An exposed β-strand poses a mixed chemical problem for a binder: its backbone offers polar hydrogen-bonding groups, while the side chains beside them can be bulky and aromatic. The target here, a fimbrial protein from Gammaproteobacteria, presents such a surface to a nanobody. A model that predicts structures supplies every pose and binding outcome below, so all are computed rather than measured.

Target sequence: SLTSPVGFSIRLTECSTAVSDQVKVAFYGVTDGKDPQVFKAGEGVNAASGIGLALFNELGQIIEPNTHSGFLSRLHEGDNTLRFHARYRATSREVTGGNANAFTWFALTYQ

Starting nanobody: AVQLQASGGGFVQPGGSLRLSCAASGFTVNDYAMGWFRQAPGKEREFVSSIRRNTDITNYADSVKGRFTISRDNSKNTVYLQMNSLRAEDTATYYCAKQSTRTGPIGGIYWGQGTQVTVSS

Co-folded model of the target and the binder:
Amino acid sequence: SLTSPVGFSIRLTECSTAVSDQVKVAFYGVTDGKDPQVFKAGEGVNAASGIGLALFNELGQIIEPNTHSGFLSRLHEGDNTLRFHARYRATSREVTGGNANAFTWFALTYQ
Amino acid sequence: AVQLQASGGGFVQPGGSLRLSCAASGFTVNDYAMGWFRQAPGKEREFVSSIRRNTDITNYADSVKGRFTISRDNSKNTVYLQMNSLRAEDTATYYCAKQSTRTGPIGGIYWGQGTQVTVSS
């Protein structure tokens, strides 16, 4: 890892467990060319190379891009918070500096 | 109400081209990251392309890079996907997508209705 992890969360409001008591999260985006487990970091002509953005669930398990991860989060009535963290990591022996912007999309599937 | 109306799908031979359109209402397309996803029968929905809000910064899945081009026409509040050099593996229902929030690098997805693209000899 090249940086300290940064936490983030997704807040689900007004949940009803009579309708659904579990949710899956999928994160989508362009993956790194050398490591399909991380998202591409850097964009444009000034992009860093050899670095990607890894996402992790609350249990510290890596979330594979573009797939529904196997972990189901159990919901309770009302508001729920799904917690994650992100960190950059090297994807090649040679890393070049530059911007490391990364953008991902997420989708929720209630079960 | 937010609505995304995808159109332009159809039947095409391998090597052919199609242009998909996503007409949006209820919001301004330039204010959000917009994108295209696709889903082939029996497979999970997958990311195809995106365009960042307020810029022309675009991203493409490796499988379509160099063949597909996403664009935005703010005067028509519409996003396009130009698909060239189509292959059988591009057969799928294509969905226009809007990020749910205007800011931040991570956003949820609001899906439009899909349009079918079939590439077959």

Numbering runs sequentially along each chain, without an antibody scheme. At the start, the binder's CDR3 loop pairs with the backbone of target T104 and F106. Between these, target W105 lies against binder A33, F37, S50, A97, Q99 and I109. Nearby, binder R52 forms a salt bridge with target E43. Each variant is made from the baseline, the best design so far.

The first variant carries P105S and G108E in CDR3. The proline rests on target F103 and pairs with the T104 backbone, while the glycine only grazes target F106. This variant scores above the starting design and becomes the baseline. Serine preserves the proline's contacts, and glutamate lies against target F106 and L108. Its methylene groups may supply useful packing, although the edits' effects cannot be separated.

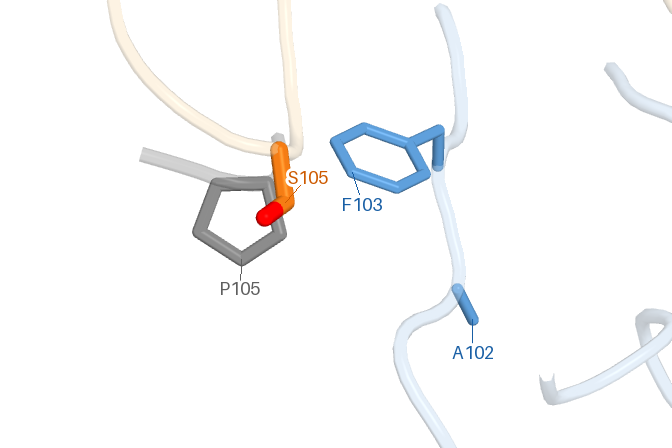
P105S beside target A102 and F103, with the old side chain gray, the new one orange and target residues blue. Each close-up shows one of several predicted models, with close polar atoms joined by dashes; a bond that most other predictions lack is treated as absent in the text.

Next come G104A and S105L. The glycine brushes target F103, and the serine contacts that ring and the target T104 backbone. The result is about level with the baseline, which stays. Binder I106 gains contact with target F27, but the edited positions keep the same partners, suggesting that the added carbon finds little to do.

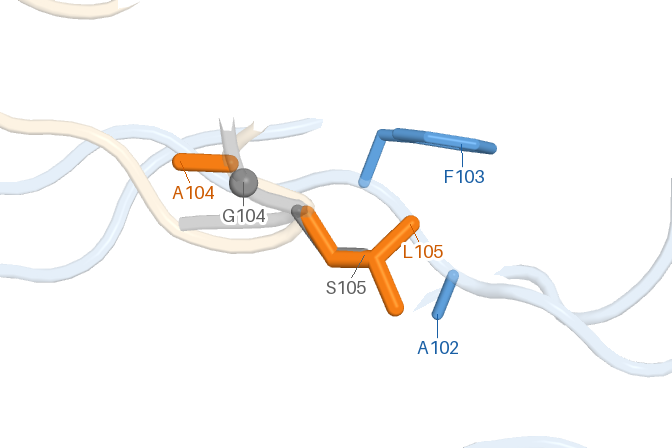
G104A and S105L near target A102 and F103.

G35K replaces a CDR1 glycine that lies just within reach of target W105. It scores far below the baseline, and no reliable bound arrangement emerges. A long, charged side chain probably cannot fit here, though there are no contacts to confirm this.

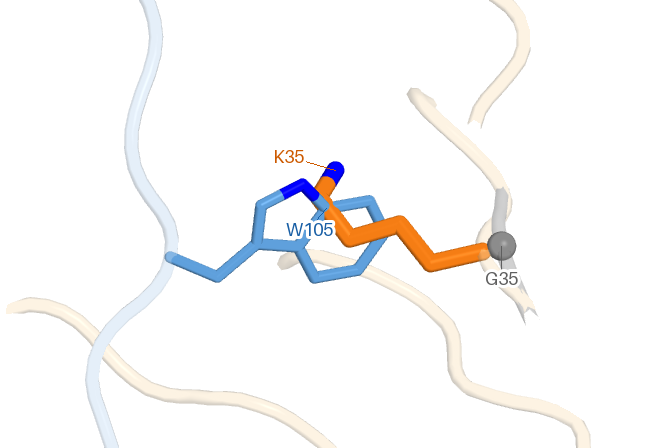
G35K laid onto the earlier design's pose, beside target W105.

G107E alters the CDR3 glycine whose backbone hydrogen-bonds to target T104 and F106. The variant scores below the baseline. Those bonds disappear, leaving glutamate in only faint contact with target F106. A likely explanation is that a carboxylate is poorly accommodated among the aromatic rings and pulls the strands apart.

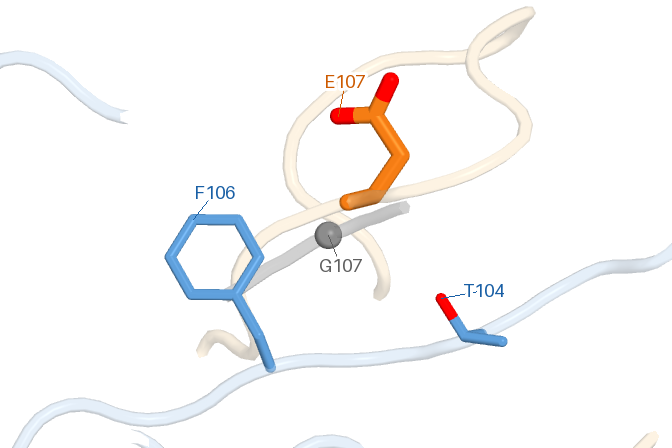
G107E with target T104 and F106.

I106Y and E108N come together. The isoleucine sits against target F8 and F106, and the glutamate against target F106 and L108. The pair scores below the baseline. Tyrosine keeps the old partners, adds target T104 and hydrogen-bonds to the target S9 backbone. However, asparagine misses target L108, and binder I57 leaves target E43. The new contacts apparently fail to repay the losses, and either edit could be responsible.

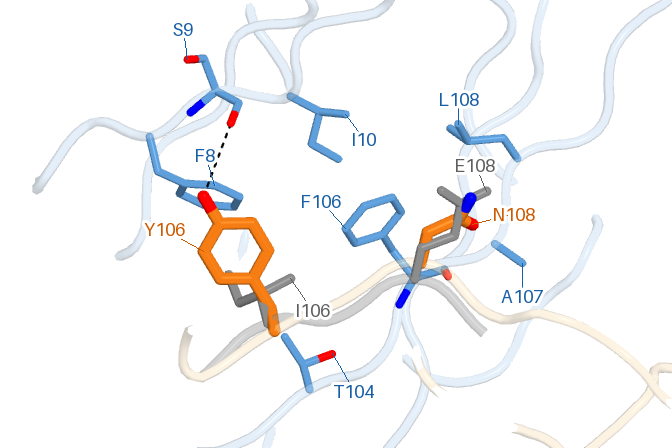
I106Y and E108N among target F8, S9, T104, F106 and L108.

S50L changes a CDR2 serine lying against target W105, while S105A changes the serine that meets target F103 and T104. Together they score below the baseline. Leucine hardly reaches the tryptophan, and alanine keeps the backbone pairing but loses target F103. Elsewhere, some packing is gained, but binder E44 and Q99 lose hydrogen bonds to the target backbone. Leucine may be the wrong shape for this space, though it is not tested alone.

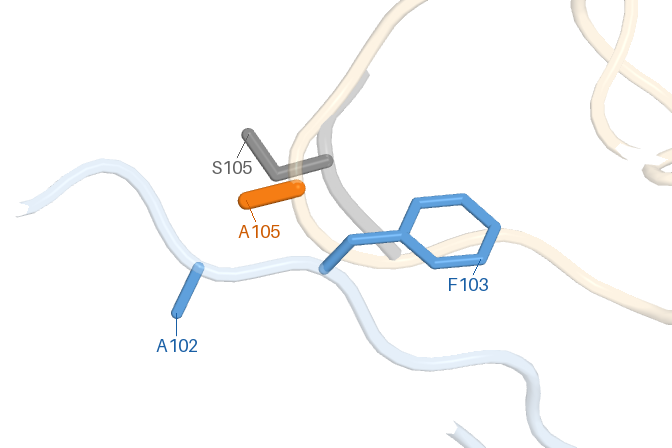
S105A beside target A102 and F103.

E108I removes the glutamate that lies across target F106 and L108. This single edit scores far below the baseline. Isoleucine retains only F106, and although binder I106 gains contact with target T104, binder G107 loses its backbone bond to that residue. Branching close to the backbone may disturb the strand pairing, so a hydrophobic neighborhood does not guarantee that a hydrophobic edit will suit it.

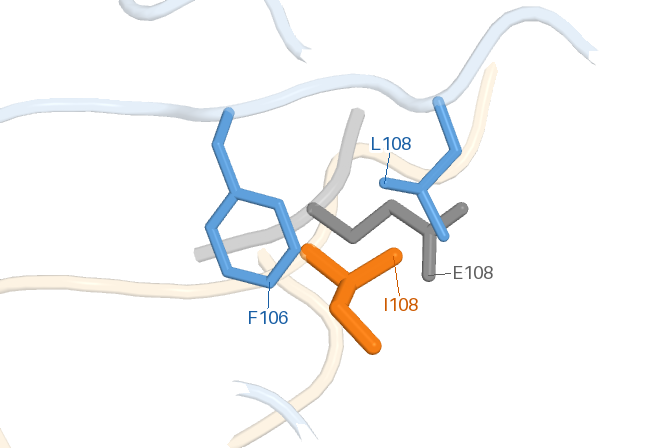
E108I with target F106 and L108.

S50D returns to the serine beside target W105. It scores above the baseline and is carried forward with P105S and G108E. Aspartate keeps the packing and adds a hydrogen bond to the tryptophan, whose indole NH is a natural donor for a carboxylate. That bond plausibly explains the gain. Binder A33 and Q99 also pick up target F103, though Q99 gives up its bond to the target T104 backbone.

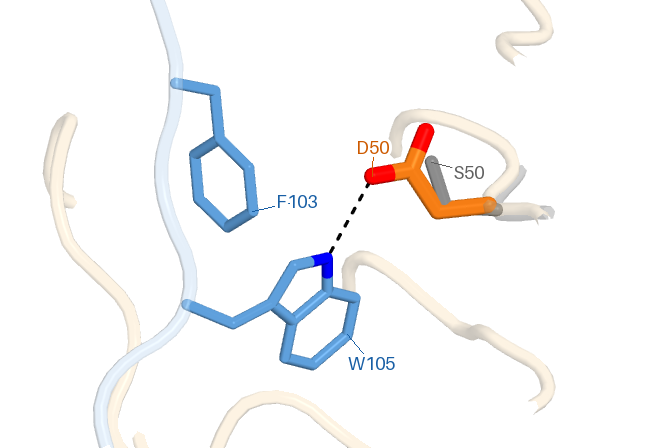
S50D near target F103 and W105.

Another variant combines G35R, G104S and I109V. The glycines skim target W105 and F103, respectively, while the isoleucine nestles against target Y28, W105 and F106 and pairs with the F106 backbone. The combination scores far below the baseline and yields no dependable pose. Given G35K, arginine is the leading suspect, but the other edits may contribute.

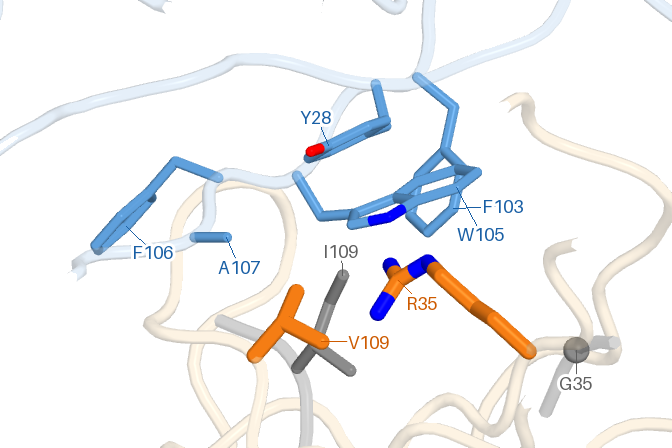
I109V and G35R with target Y28, F103, W105, F106 and A107.

I109P changes that same isoleucine, with its aromatic neighbors and backbone bond, on its own. The variant scores below the baseline. Proline holds on only to target W105. It has no backbone NH to donate and has a shorter reach, which probably accounts for the lost pairing and packing.

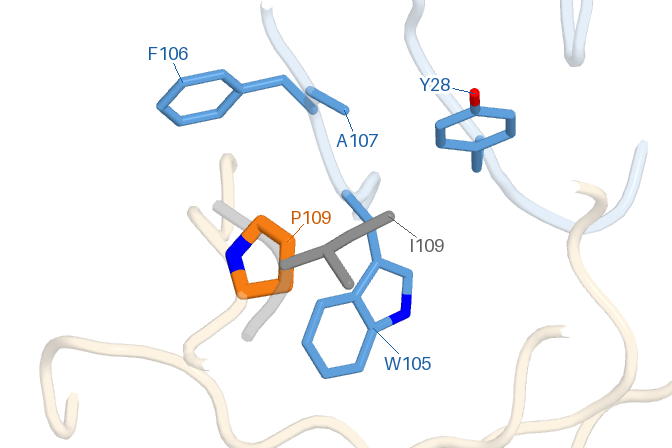
I109P among target Y28, W105, F106 and A107.

M34V, G107I and E108Q follow. The CDR1 methionine has marginal contact with target W105, the glycine pairs with target T104 and F106, and the glutamate now rests on F106 alone. The baseline scores above this variant. Isoleucine preserves the backbone bonds and adds packing with target F103 and W105, so pairing does not strictly require glycine. Valine and glutamine keep the old contacts, while binder F47 gains target Y28 and binder Q99 loses target W105. These changes do not clearly explain the decline.

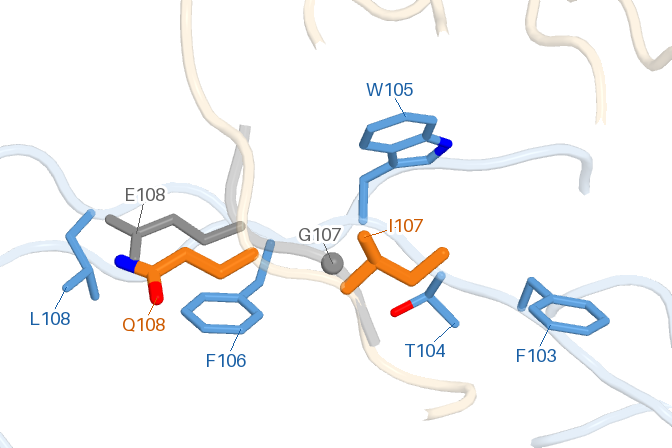
G107I and E108Q along target F103, T104, W105, F106 and L108.

Q99N, T103H and I106S all fall in CDR3. The glutamine touches target F103 and W105, the threonine has no persistent partner, and the isoleucine contacts target F8 and F106. The variant scores above the baseline, and all three edits are kept. Asparagine retains the aromatic contacts and restores the bond to the target T104 backbone. Serine trades the isoleucine's partners for packing and a hydrogen bond with target T104, while histidine remains unengaged. Binder T101 and E108 gain packing, as A33, E44 and F47 lose interactions. A better polar fit around target T104 is a reasonable inference, but no single edit can take the credit.

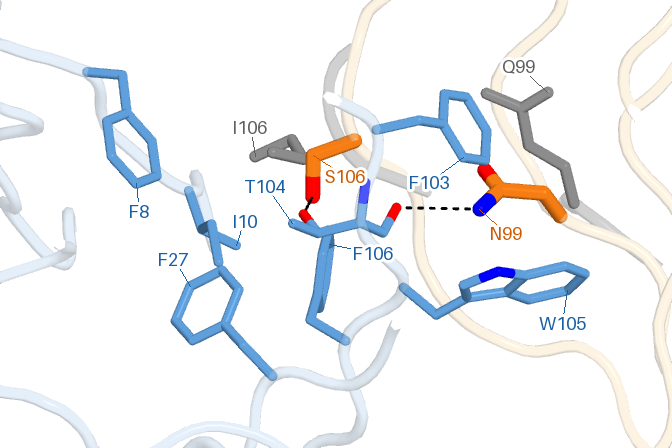
I106S and Q99N with target F8, F103, T104, W105 and F106.

S105T adds a methyl group to a serine whose backbone bonds to target T104. It scores about the same as the baseline and is not adopted. The bond persists and nothing is added, consistent with a position that works mainly through its backbone.

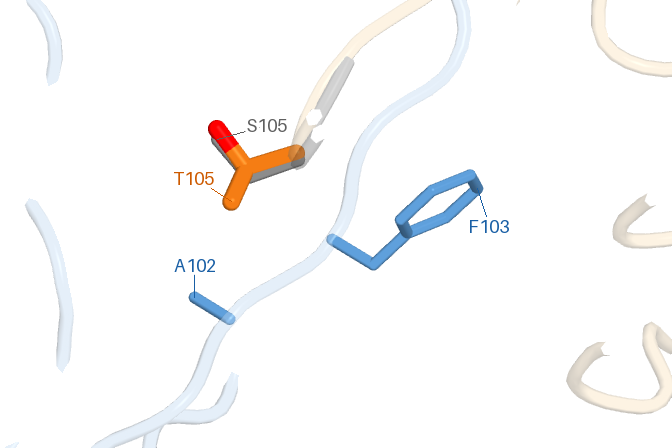
S105T near target A102 and F103.

N59P, A97P and I109L span CDR2 and CDR3. The asparagine contacts target V30, the alanine target W105, and the isoleucine target Y28, W105 and F106. This set scores far below the baseline. The pose shifts: binder P59 keeps its partner, but P97 scarcely meets the tryptophan and L109 moves to target A107. Binder S105 and S106 lose their bonds to target T104. Proline's backbone constraints, leucine's different branching, or both may displace the loop.

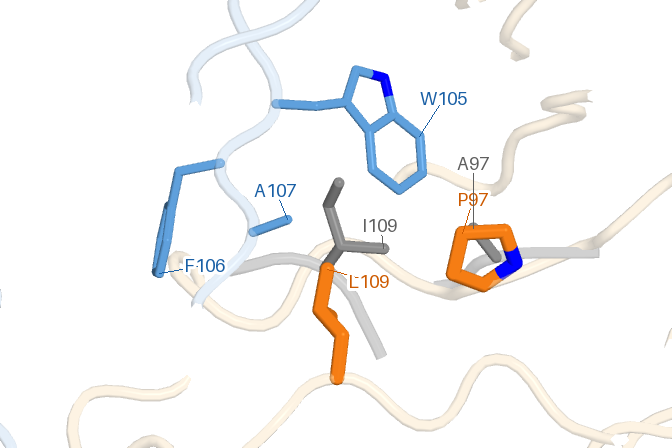
I109L and A97P near target W105, F106 and A107, with the old binder laid onto the new pose.

In the variant with R52Q, N99R and G104T, the outgoing residues all border target F103, the glycine only slightly. Binder R52 also makes the salt bridge to target E43, and N99 engages target W105 and the T104 backbone. The result scores far below the baseline. Glutamine keeps target F103 but loses the salt bridge. The new arginine holds its other contacts, yet binder positions 99, 101 and 104 all lose that ring. Lost charge pairing and thinner packing could each matter.

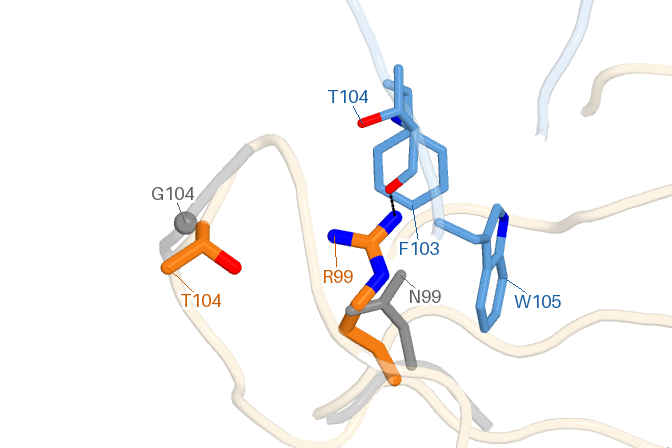
N99R and G104T beside target F103, T104 and W105.

G35Y, N99L and E108R replace the glycine near target W105, the asparagine engaging target F103 through W105, and the glutamate on target F106 and L108. The variant scores far below the baseline, with no trustworthy pose to inspect. Every large replacement at binder position 35 shares this outcome, which suggests crowding, although only lysine is tested alone.

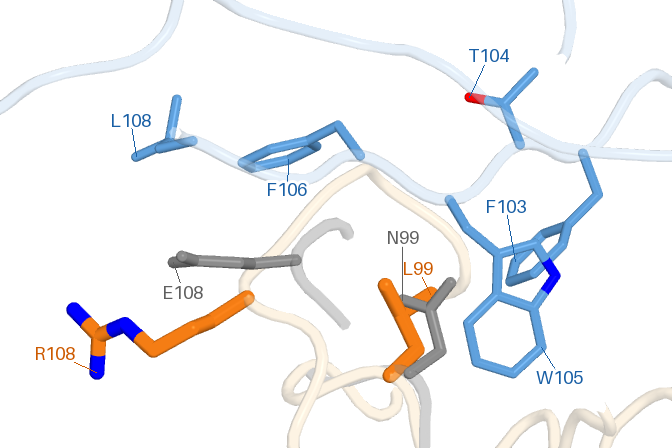
N99L and E108R laid onto the earlier design's pose, with target F103, T104, W105, F106 and L108.

The best design overall carries S50D, Q99N, T103H, P105S, I106S and G108E. It scores far above the start, and its interface is predicted with confidence.

Its sequence is: AVQLQASGGGFVQPGGSLRLSCAASGFTVNDYAMGWFRQAPGKEREFVSDIRRNTDITNYADSVKGRFTISRDNSKNTVYLQMNSLRAEDTATYYCAKNSTRHGSSGEIYWGQGTQVTVSS

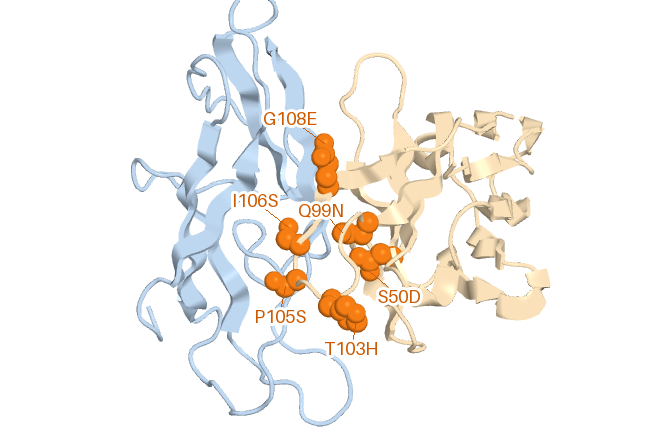
The whole final complex, with the target pale blue, the binder pale orange and side chains that differ from the start as orange spheres.

For this target, the predictions favor a CDR3 that pairs with target T104 and F106 through the backbone of binder positions 105, 107 and 109. Position 105 accepts several side chains, while glycine fares best at 107 and isoleucine at 109, where it meets target Y28, W105 and F106. Glutamate is preferred at binder position 108. Around target W105, the favored binder offers a hydrogen-bond acceptor at D50, packing from F37 and A97, and room at G35. Short polar residues at binder positions 99 and 106 and the salt bridge from R52 to target E43 also appear favorable, though that evidence comes from combined edits. On the binder, the predictions argue against bulk at 35, glutamate at 107, isoleucine at 108 and proline at 109, and more broadly against edits that loosen the strand pairing.